Designing a minibinder for ribosomal protein uL13

The surface this binder covers has a nonpolar patch of methionine, phenylalanine and leucine, bordered by strands, loops and many positively charged side chains. It belongs to the large ribosomal subunit protein uL13 from the Parcubacteria group. The binder has 63 residues and three helices.

Target sequence: MTMARIIHTIDAADKIAGRLASQIAVLLQGKHKPSYQPNIDGGDAVHIENAGKMRFSGKKLEKKVYHRFTGYPGGIRTTRLSELFENRPEHVLRMMVQNMLPKNKLRNGMLKRLSFVKDKK

Starting binder sequence: DEFDERMLRTLKRMAREIVANPGDEEYVAVFILLADERLEDVEDPDLRRQMREAYRAVMAAIQ

Here is the predicted structure of the unmutated complex.
Amino acid sequence: MTMARIIHTIDAADKIAGRLASQIAVLLQGKHKPSYQPNIDGGDAVHIENAGKMRFSGKKLEKKVYHRFTGYPGGIRTTRLSELFENRPEHVLRMMVQNMLPKNKLRNGMLKRLSFVKDKK
Amino acid sequence: DEFDERMLRTLKRMAREIVANPGDEEYVAVFILLADERLEDVEDPDLRRQMREAYRAVMAAIQ
Repeated sequence: MTMARIIHTIDAADKIAGRLASQIAVLLQGKHKPSYQPNIDGGDAVHIENAGKMRFSGKKLEKKVYHRFTGYPGGIRTTRLSELFENRPEHVLRMMVQNMLPKNKLRNGMLKRLSFVKDKK
Repeated sequence: DEFDERMLRTLKRMAREIVANPGDEEYVAVFILLADERLEDVEDPDLRRQMREAYRAVMAAIQ
């Protein structure tokens, strides 16, 4: 009889995004468990709160500007890379975790156990 | 260590993908976030050098 999956609720506020993503990847894989086996998906579920309040450790993202041609005359767009996180922090964190998981058959199942709790305020 | 080696492989793969498609702004932002955070903490000079090379390749591709 297998043990039930544990649900980890993590408050992302003030967390460094890359370290948080690495922690999530460990929990989703179950590498924190002594019973870990790479061919068995025995990892846990992770619920993330306040993804929009994550911190960046470096300042380069806030200073970097991405120039995009829009395909029409006079159409150079300038985007501050940090603005992409303001609109979709949950998607960004999911992409970070996805790139830290092993590329195998179990990855999609692990990612399905990563969820985000909606803010009430 | 193992985390830094995995991160280097990830950054190198992402850099190749960005060079092939520099218009994916969200993917570029994720790359910059990961690289910037890792470069501040990595101690192994060979791993740091390779991470910087991947970072520079991305910066050149999105200029």

Every structure and every effect on binding described here is computed, not measured in an experiment. Each candidate makes changes to the running best, which at first is the starting binder.

1. Q: What does Ala29Gly/Glu40Asp do in the binder's second helix? A: It is expected to enhance affinity. Glu40 only grazes target Ser57 and Gly58, whereas the shorter Asp40 forms a salt bridge with target Lys60. Gly29 loses most of alanine's contact with target Phe85, while binder Glu37 gains packing against target Ser57. The gains may outweigh that loss, and both changes carry forward.

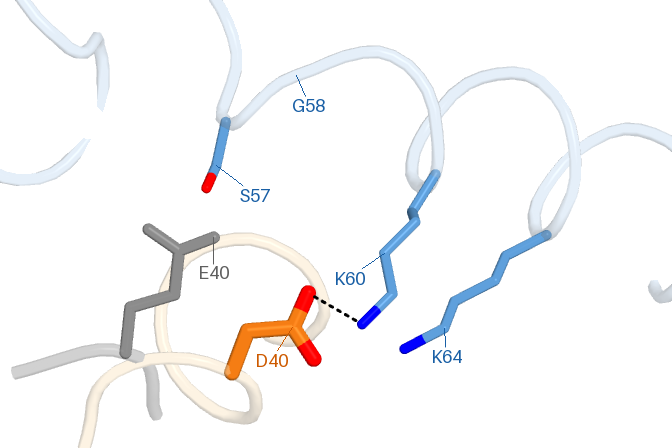
Glu40Asp is shown near target Ser57, Gly58, Lys60 and Lys64, with the old side chain gray, the new one orange and target residues blue. Here and below, any dashes link polar atoms that lie close in one sampled model; the text goes by what most predictions agree on, which may be fewer bonds.

2. Q: How does Tyr27Lys/Ile62Leu fare? A: This candidate is predicted to boost binding and becomes the running best. In the third helix, Ile62 merely brushes target Arg77, but Leu62 rests against target Tyr66 and Arg68 and makes a backbone-to-backbone hydrogen bond with Phe69. That hold on the strand may compensate for the second helix, where Lys27 gives up tyrosine's hydrogen bond to target Asn99.

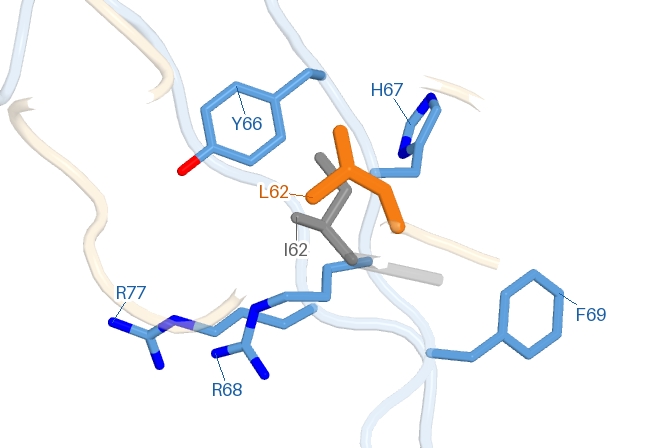
Ile62Leu is shown with target Tyr66, Arg68, Phe69 and Arg77.

3. Q: What follows from Arg6Lys/Glu26Gln? A: Binding is predicted to diminish. In the first helix, Arg6 hydrogen-bonds to target Ser22 and touches Val26, while Lys6 finds no lasting partner. In the second, Gln26 keeps the hydrogen bond to target His91 but, being uncharged, loses the salt bridge to Arg88. Either loss could be responsible, and the running best stands.

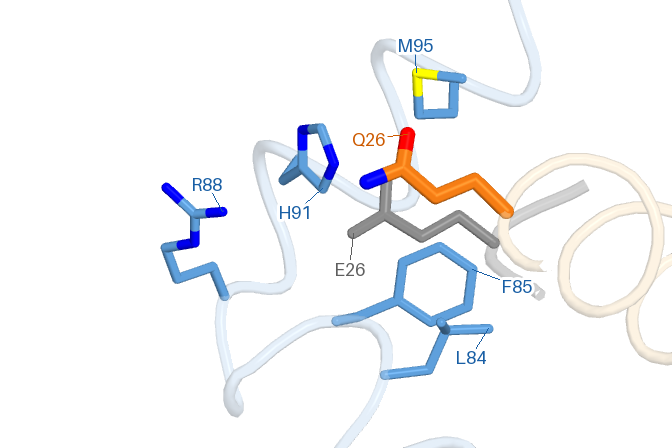
Glu26Gln is shown with target Arg88, His91 and Met95.

4. Q: Does adding a carbon at each of two sites, Val28Ile/Asp41Glu, matter? A: The pair is predicted to be neutral and is not kept. On the second helix, Ile28 leans on target Tyr66 just as valine does. Asp41 has no stable contact, and Glu41 only skims target Arg19 and Ser57. A few first-helix contacts disappear without evident cost.

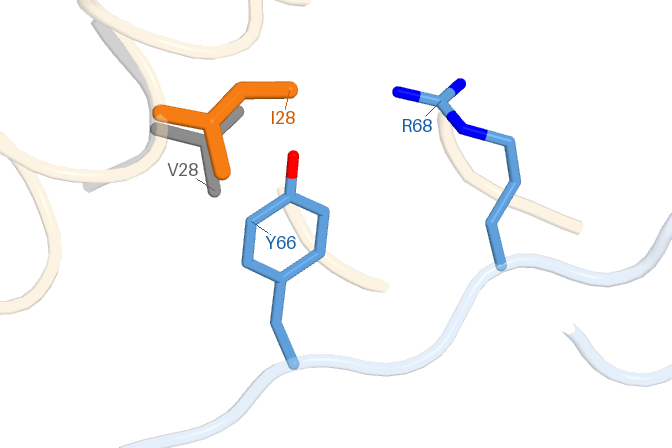
Val28Ile appears beside target Tyr66 and Arg68.

5. Q: What about Met14Gln/Glu26His? A: It is predicted to be strongly deleterious and is dropped. In the running best, Met14 of the first helix lies against target Asn99, and binder Glu26 engages target Arg88, His91 and Met95. The candidate cannot be placed reliably on the target, so its contacts are unknown. Removing the negative charge beside target Arg88 is one plausible cause.

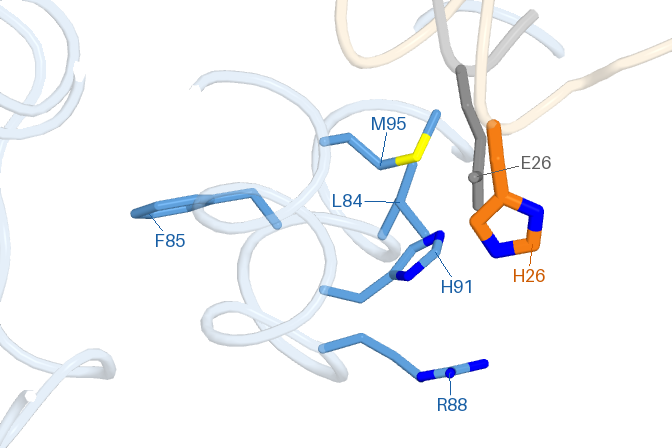
The site of Glu26His is shown with target Arg88, His91 and Met95.

6. Q: What is the effect of Thr10Arg/Leu34Ile? A: Affinity is expected to fall sharply, so neither change stays. Thr10 in the first helix and Leu34 in the second both meet target Met100, and Leu34 also covers target Met96. No dependable bound arrangement emerges afterward. A long, charged arginine may suit these methionines poorly, or isoleucine's branch near the backbone may spoil the fit.

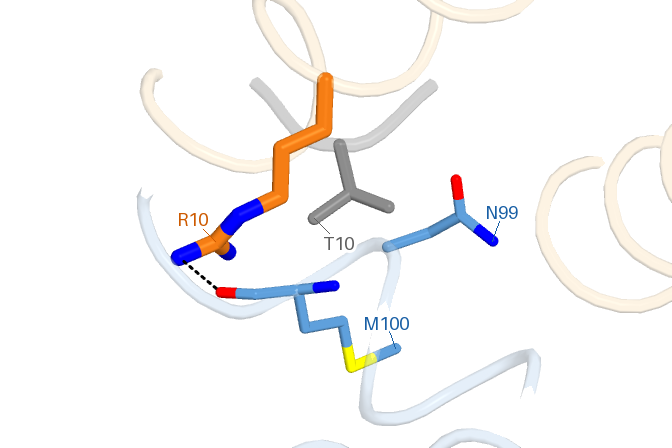
The site of Thr10Arg is shown with target Asn99 and Met100.

7. Q: How does Arg13Lys/Glu26Asp/Leu62Ala compare with the running best? A: It is expected to reduce affinity and is set aside. Lys13, in the first helix, still hydrogen-bonds to target Asn99, and Asp26 preserves the links to target Arg88 and His91. Ala62 trades leucine's contacts with target Tyr66, Arg68 and Phe69 for a backbone hydrogen bond to Arg77. The lost packing is a likely contributor, though the changes are not tested separately.

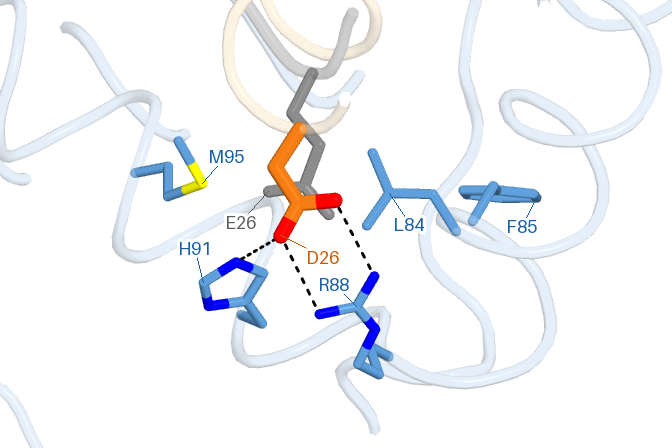
Glu26Asp appears with target Arg88, His91 and Met95.

8. Q: What happens when Glu17Arg/Glu25Leu replaces an acid in each of the first two helices? A: Binding is predicted to diminish greatly, and the running best remains. Glu17 and Glu25 form salt bridges with target Lys103 and Arg77, respectively. Both vanish, and Arg17 puts a positive charge beside that lysine. Leu25 reaches target Leu81 as the binder shifts position, but this nonpolar contact apparently cannot replace the charge pairing.

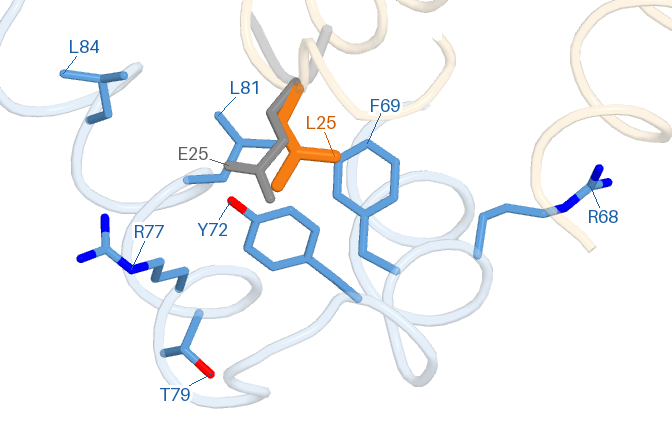
Glu25Leu is shown with target Arg68, Arg77 and Leu81.

9. Q: Where does Phe3Leu/Gly23Leu lead? A: It is expected to leave affinity about the same and is not adopted. Phe3, in the first helix, spans target Gly18, Arg19 and Ser22, while Leu3 retains only Arg19. In a binder loop, Leu23 settles against target Arg68, which glycine scarcely reaches. The loss and gain may cancel, or both may be unimportant.

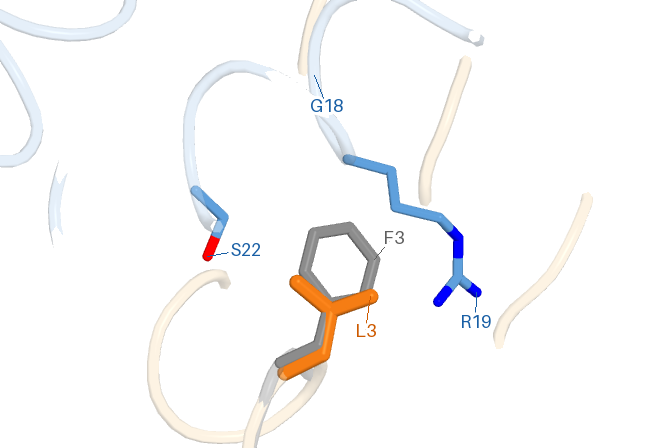
Phe3Leu appears beside target Gly18, Arg19 and Ser22.

10. Q: What do the aromatic rings of Leu34Phe/Leu62Phe bring? A: They are predicted to be deleterious together, so the leucines stay. Phe34 keeps target Met96 and Met100 and adds Gly18, but binder Met7 and Thr10 lose their packing with target Met100. Phe62 still covers target Tyr66 and Arg68 but lacks the backbone bond to Phe69. The extra bulk may push neighboring contacts apart.

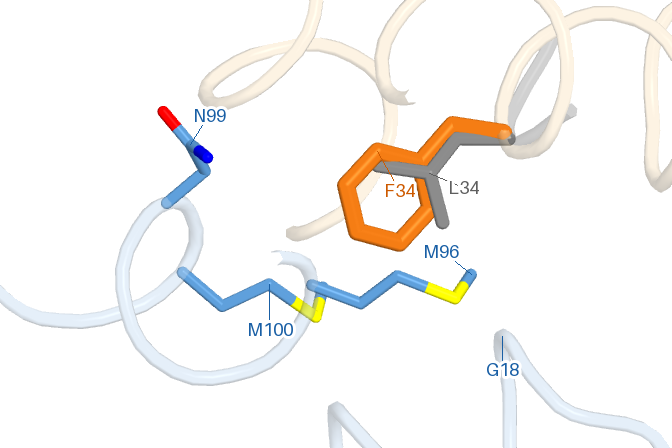
Leu34Phe is shown with target Gly18, Met96 and Met100.

11. Q: How does the binder respond to Glu37Lys/Gln63Leu? A: The pair is expected to reduce affinity severely and is discarded. Glu37, in the second helix, nestles against target Ile16, Gly18 and Ser57 and hydrogen-bonds to the backbone of Gly18 and Arg19. Lys37 only grazes target Ile16. Its side chain cannot accept bonds from backbone NH groups, which probably explains much of the result, since binder position 63 hardly touches target Phe69 in either form.

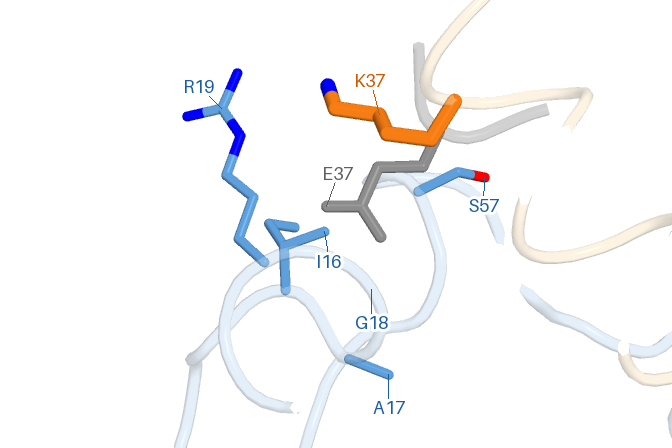
Glu37Lys is shown with target Ile16, Gly18, Arg19 and Ser57.

12. Q: What comes of Lys27Gln/Asp41Glu? A: This candidate is predicted to be beneficial and becomes the running best. Lys27 only brushes target Met95 and Asn99, whereas Gln27, whose amide can both donate and accept, hydrogen-bonds to Asn99. Neither acid at binder position 41 has a steady partner here. The contacts point toward glutamine without isolating its effect.

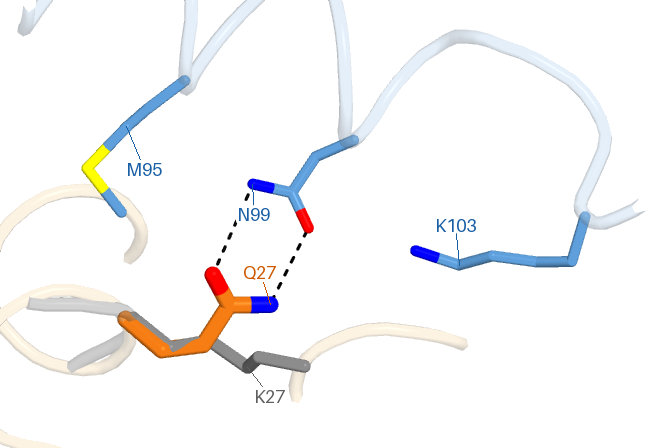
Lys27Gln appears with target Met95, Asn99 and Lys103.

13. Q: And Gln27Lys/Leu62Val? A: It is predicted to diminish binding, leaving the running best in place. Lys27 forfeits the hydrogen bond to target Asn99. The shorter Val62 only skims the target strand from Tyr66 to Phe69, losing leucine's packing and backbone bond. Binder Glu25 gains a salt bridge with target Arg68, which seems insufficient to compensate.

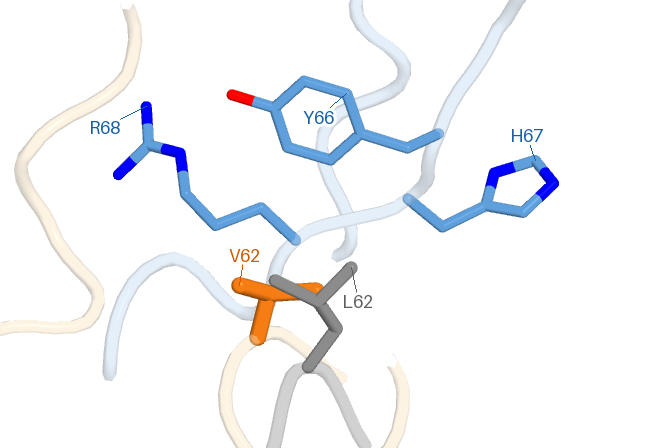
Leu62Val is shown with target Tyr66, His67 and Arg68.

14. Q: What does Glu17Gly/Val28Ile do? A: Its predicted effect is neutral, and it is not carried forward. Gly17 loses the salt bridge to target Lys103, and Ile28 maintains contact with target Tyr66. Elsewhere, binder Pro22 gains a backbone hydrogen bond to target Arg68, and binder Glu41 pairs with target Arg19. The lost bridge may be dispensable, or these gains may offset it.

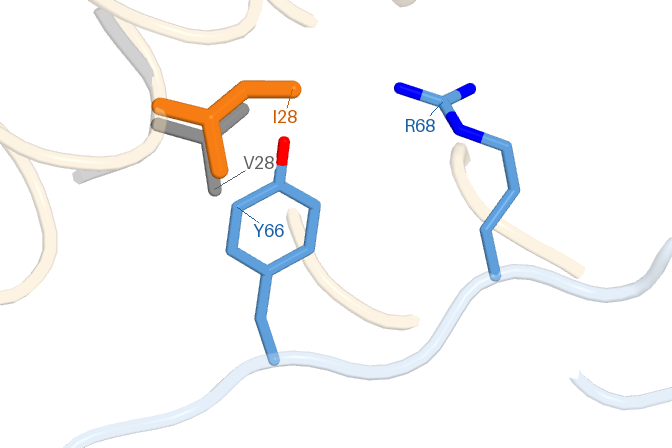
Val28Ile is shown with target Tyr66 and Arg68.

15. Q: How does Leu33Ile/Leu62Glu turn out? A: Reduced affinity is expected, and both changes are dropped. In the second helix, Ile33 keeps target Phe56, Phe85 and Met96, exchanging Lys64 and Leu81 for Leu61. Glu62 holds none of leucine's contacts. Despite the target's nearby arginines, an acid seems a poor substitute for nonpolar packing on this strand.

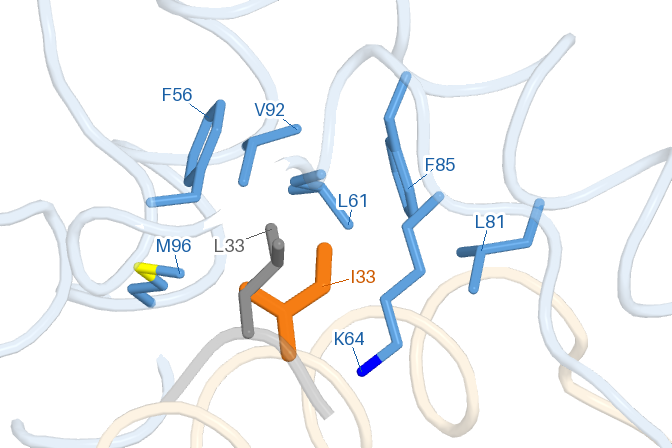
Leu33Ile appears among target Phe56, Leu61, Leu81, Phe85 and Met96.

16. Q: What if both neighbors become methionine, in Leu33Met/Leu34Met? A: The pair is predicted to be deleterious and is not kept. Met33 retains leucine's nonpolar partners and adds target Leu61 and Val92 while losing Lys64. Met34 still meets target Met96 and Met100. This packing does not explain the outcome, although binder Glu37 loses its bond to the backbone of target Arg19, and flexible methionines may cost more to hold still.

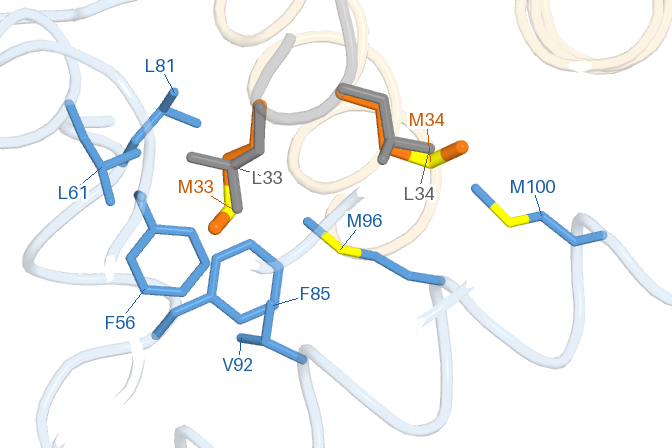
Leu33Met/Leu34Met is shown with target Phe56, Phe85, Val92, Met96 and Met100.

17. Q: What results from Thr10Ile/Val28Ile/Ala60Glu? A: The combination is predicted to boost binding and becomes the running best. Thr10 contacts target Asn99 and Met100, while Ile10 keeps only Met100, perhaps a better match for a nonpolar side chain. Ile28 stays on target Tyr66, and position 60 in the third helix has no lasting target contact before or after. Binder Pro22, Asp40 and Glu41 gain polar links to target Arg68, Ser57 and Arg19, respectively, while binder Glu25 loses its bridge to target Arg77. No single change can take the credit.

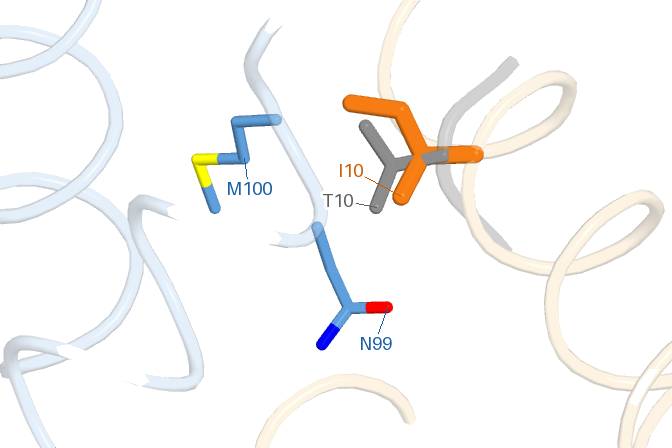
Thr10Ile appears beside target Asn99 and Met100.

18. Q: How does Phe3Ile/Leu62Arg fare? A: It is expected to reduce affinity greatly, so the running best stands. Phe3 rests on target Arg19 and Ser22, and Leu62 holds target Tyr66, Arg68 and Phe69, but neither replacement makes a stable contact. Binder Glu26 also loses packing against target Phe85 and His91. Releasing both ends of the chain may loosen the wider interface.

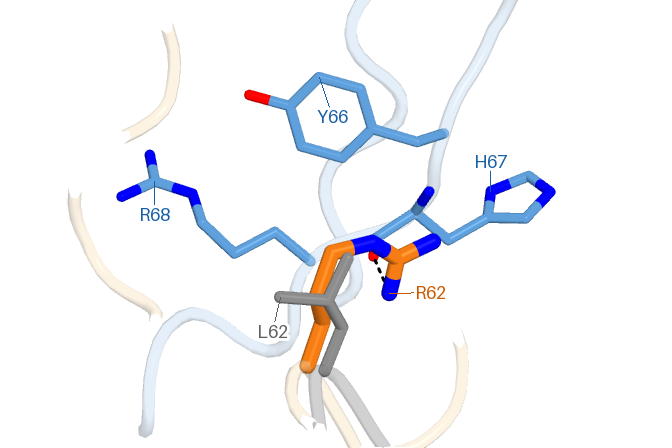
Leu62Arg is shown with target Tyr66, His67 and Arg68.

The best design overall is candidate 17, which is predicted to bind far better than the starting binder and has a confidently modelled interface. It carries Thr10Ile/Tyr27Gln/Val28Ile/Ala29Gly/Glu40Asp/Asp41Glu/Ala60Glu/Ile62Leu.

Final binder sequence: DEFDERMLRILKRMAREIVANPGDEEQIGVFILLADERLDEVEDPDLRRQMREAYRAVMEALQ

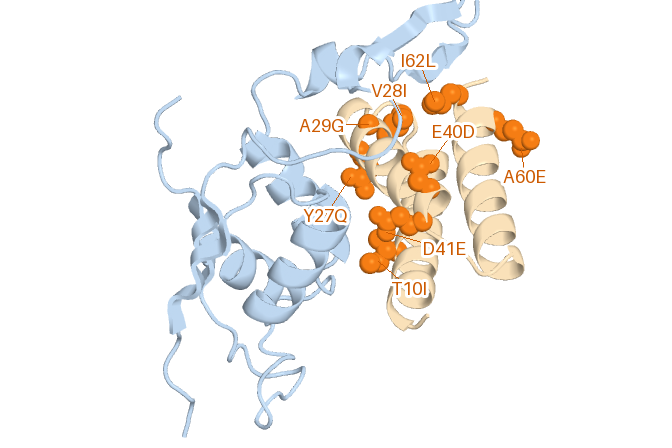
The final complex is shown with the target pale blue, the binder pale orange and side chains that differ from the start as orange spheres.

For this target, the predictions favor a nonpolar center in which binder Met7, Ile10, Val30, Leu33 and Leu34 cover target Phe56, Phe85, Met96 and Met100. Leucine is preferred at binder positions 33 and 34, and also at 62, where it lies along target Tyr66 and Arg68. Every candidate replacing one of these leucines fares worse, although each carries more than one change.

Around that center, the predictions favor specific polar partners: binder Glu37 for the target backbone at Gly18 and Arg19, binder Glu26 for target Arg88 and His91, and binder Gln27 for target Asn99. Binder position 28 appears to accept valine or isoleucine, and position 41 either acid. The modelled results argue against replacing acids with positive residues near this basic surface, putting charge at binder position 10 or 62, and assuming that a larger side chain with more contacts will enhance affinity.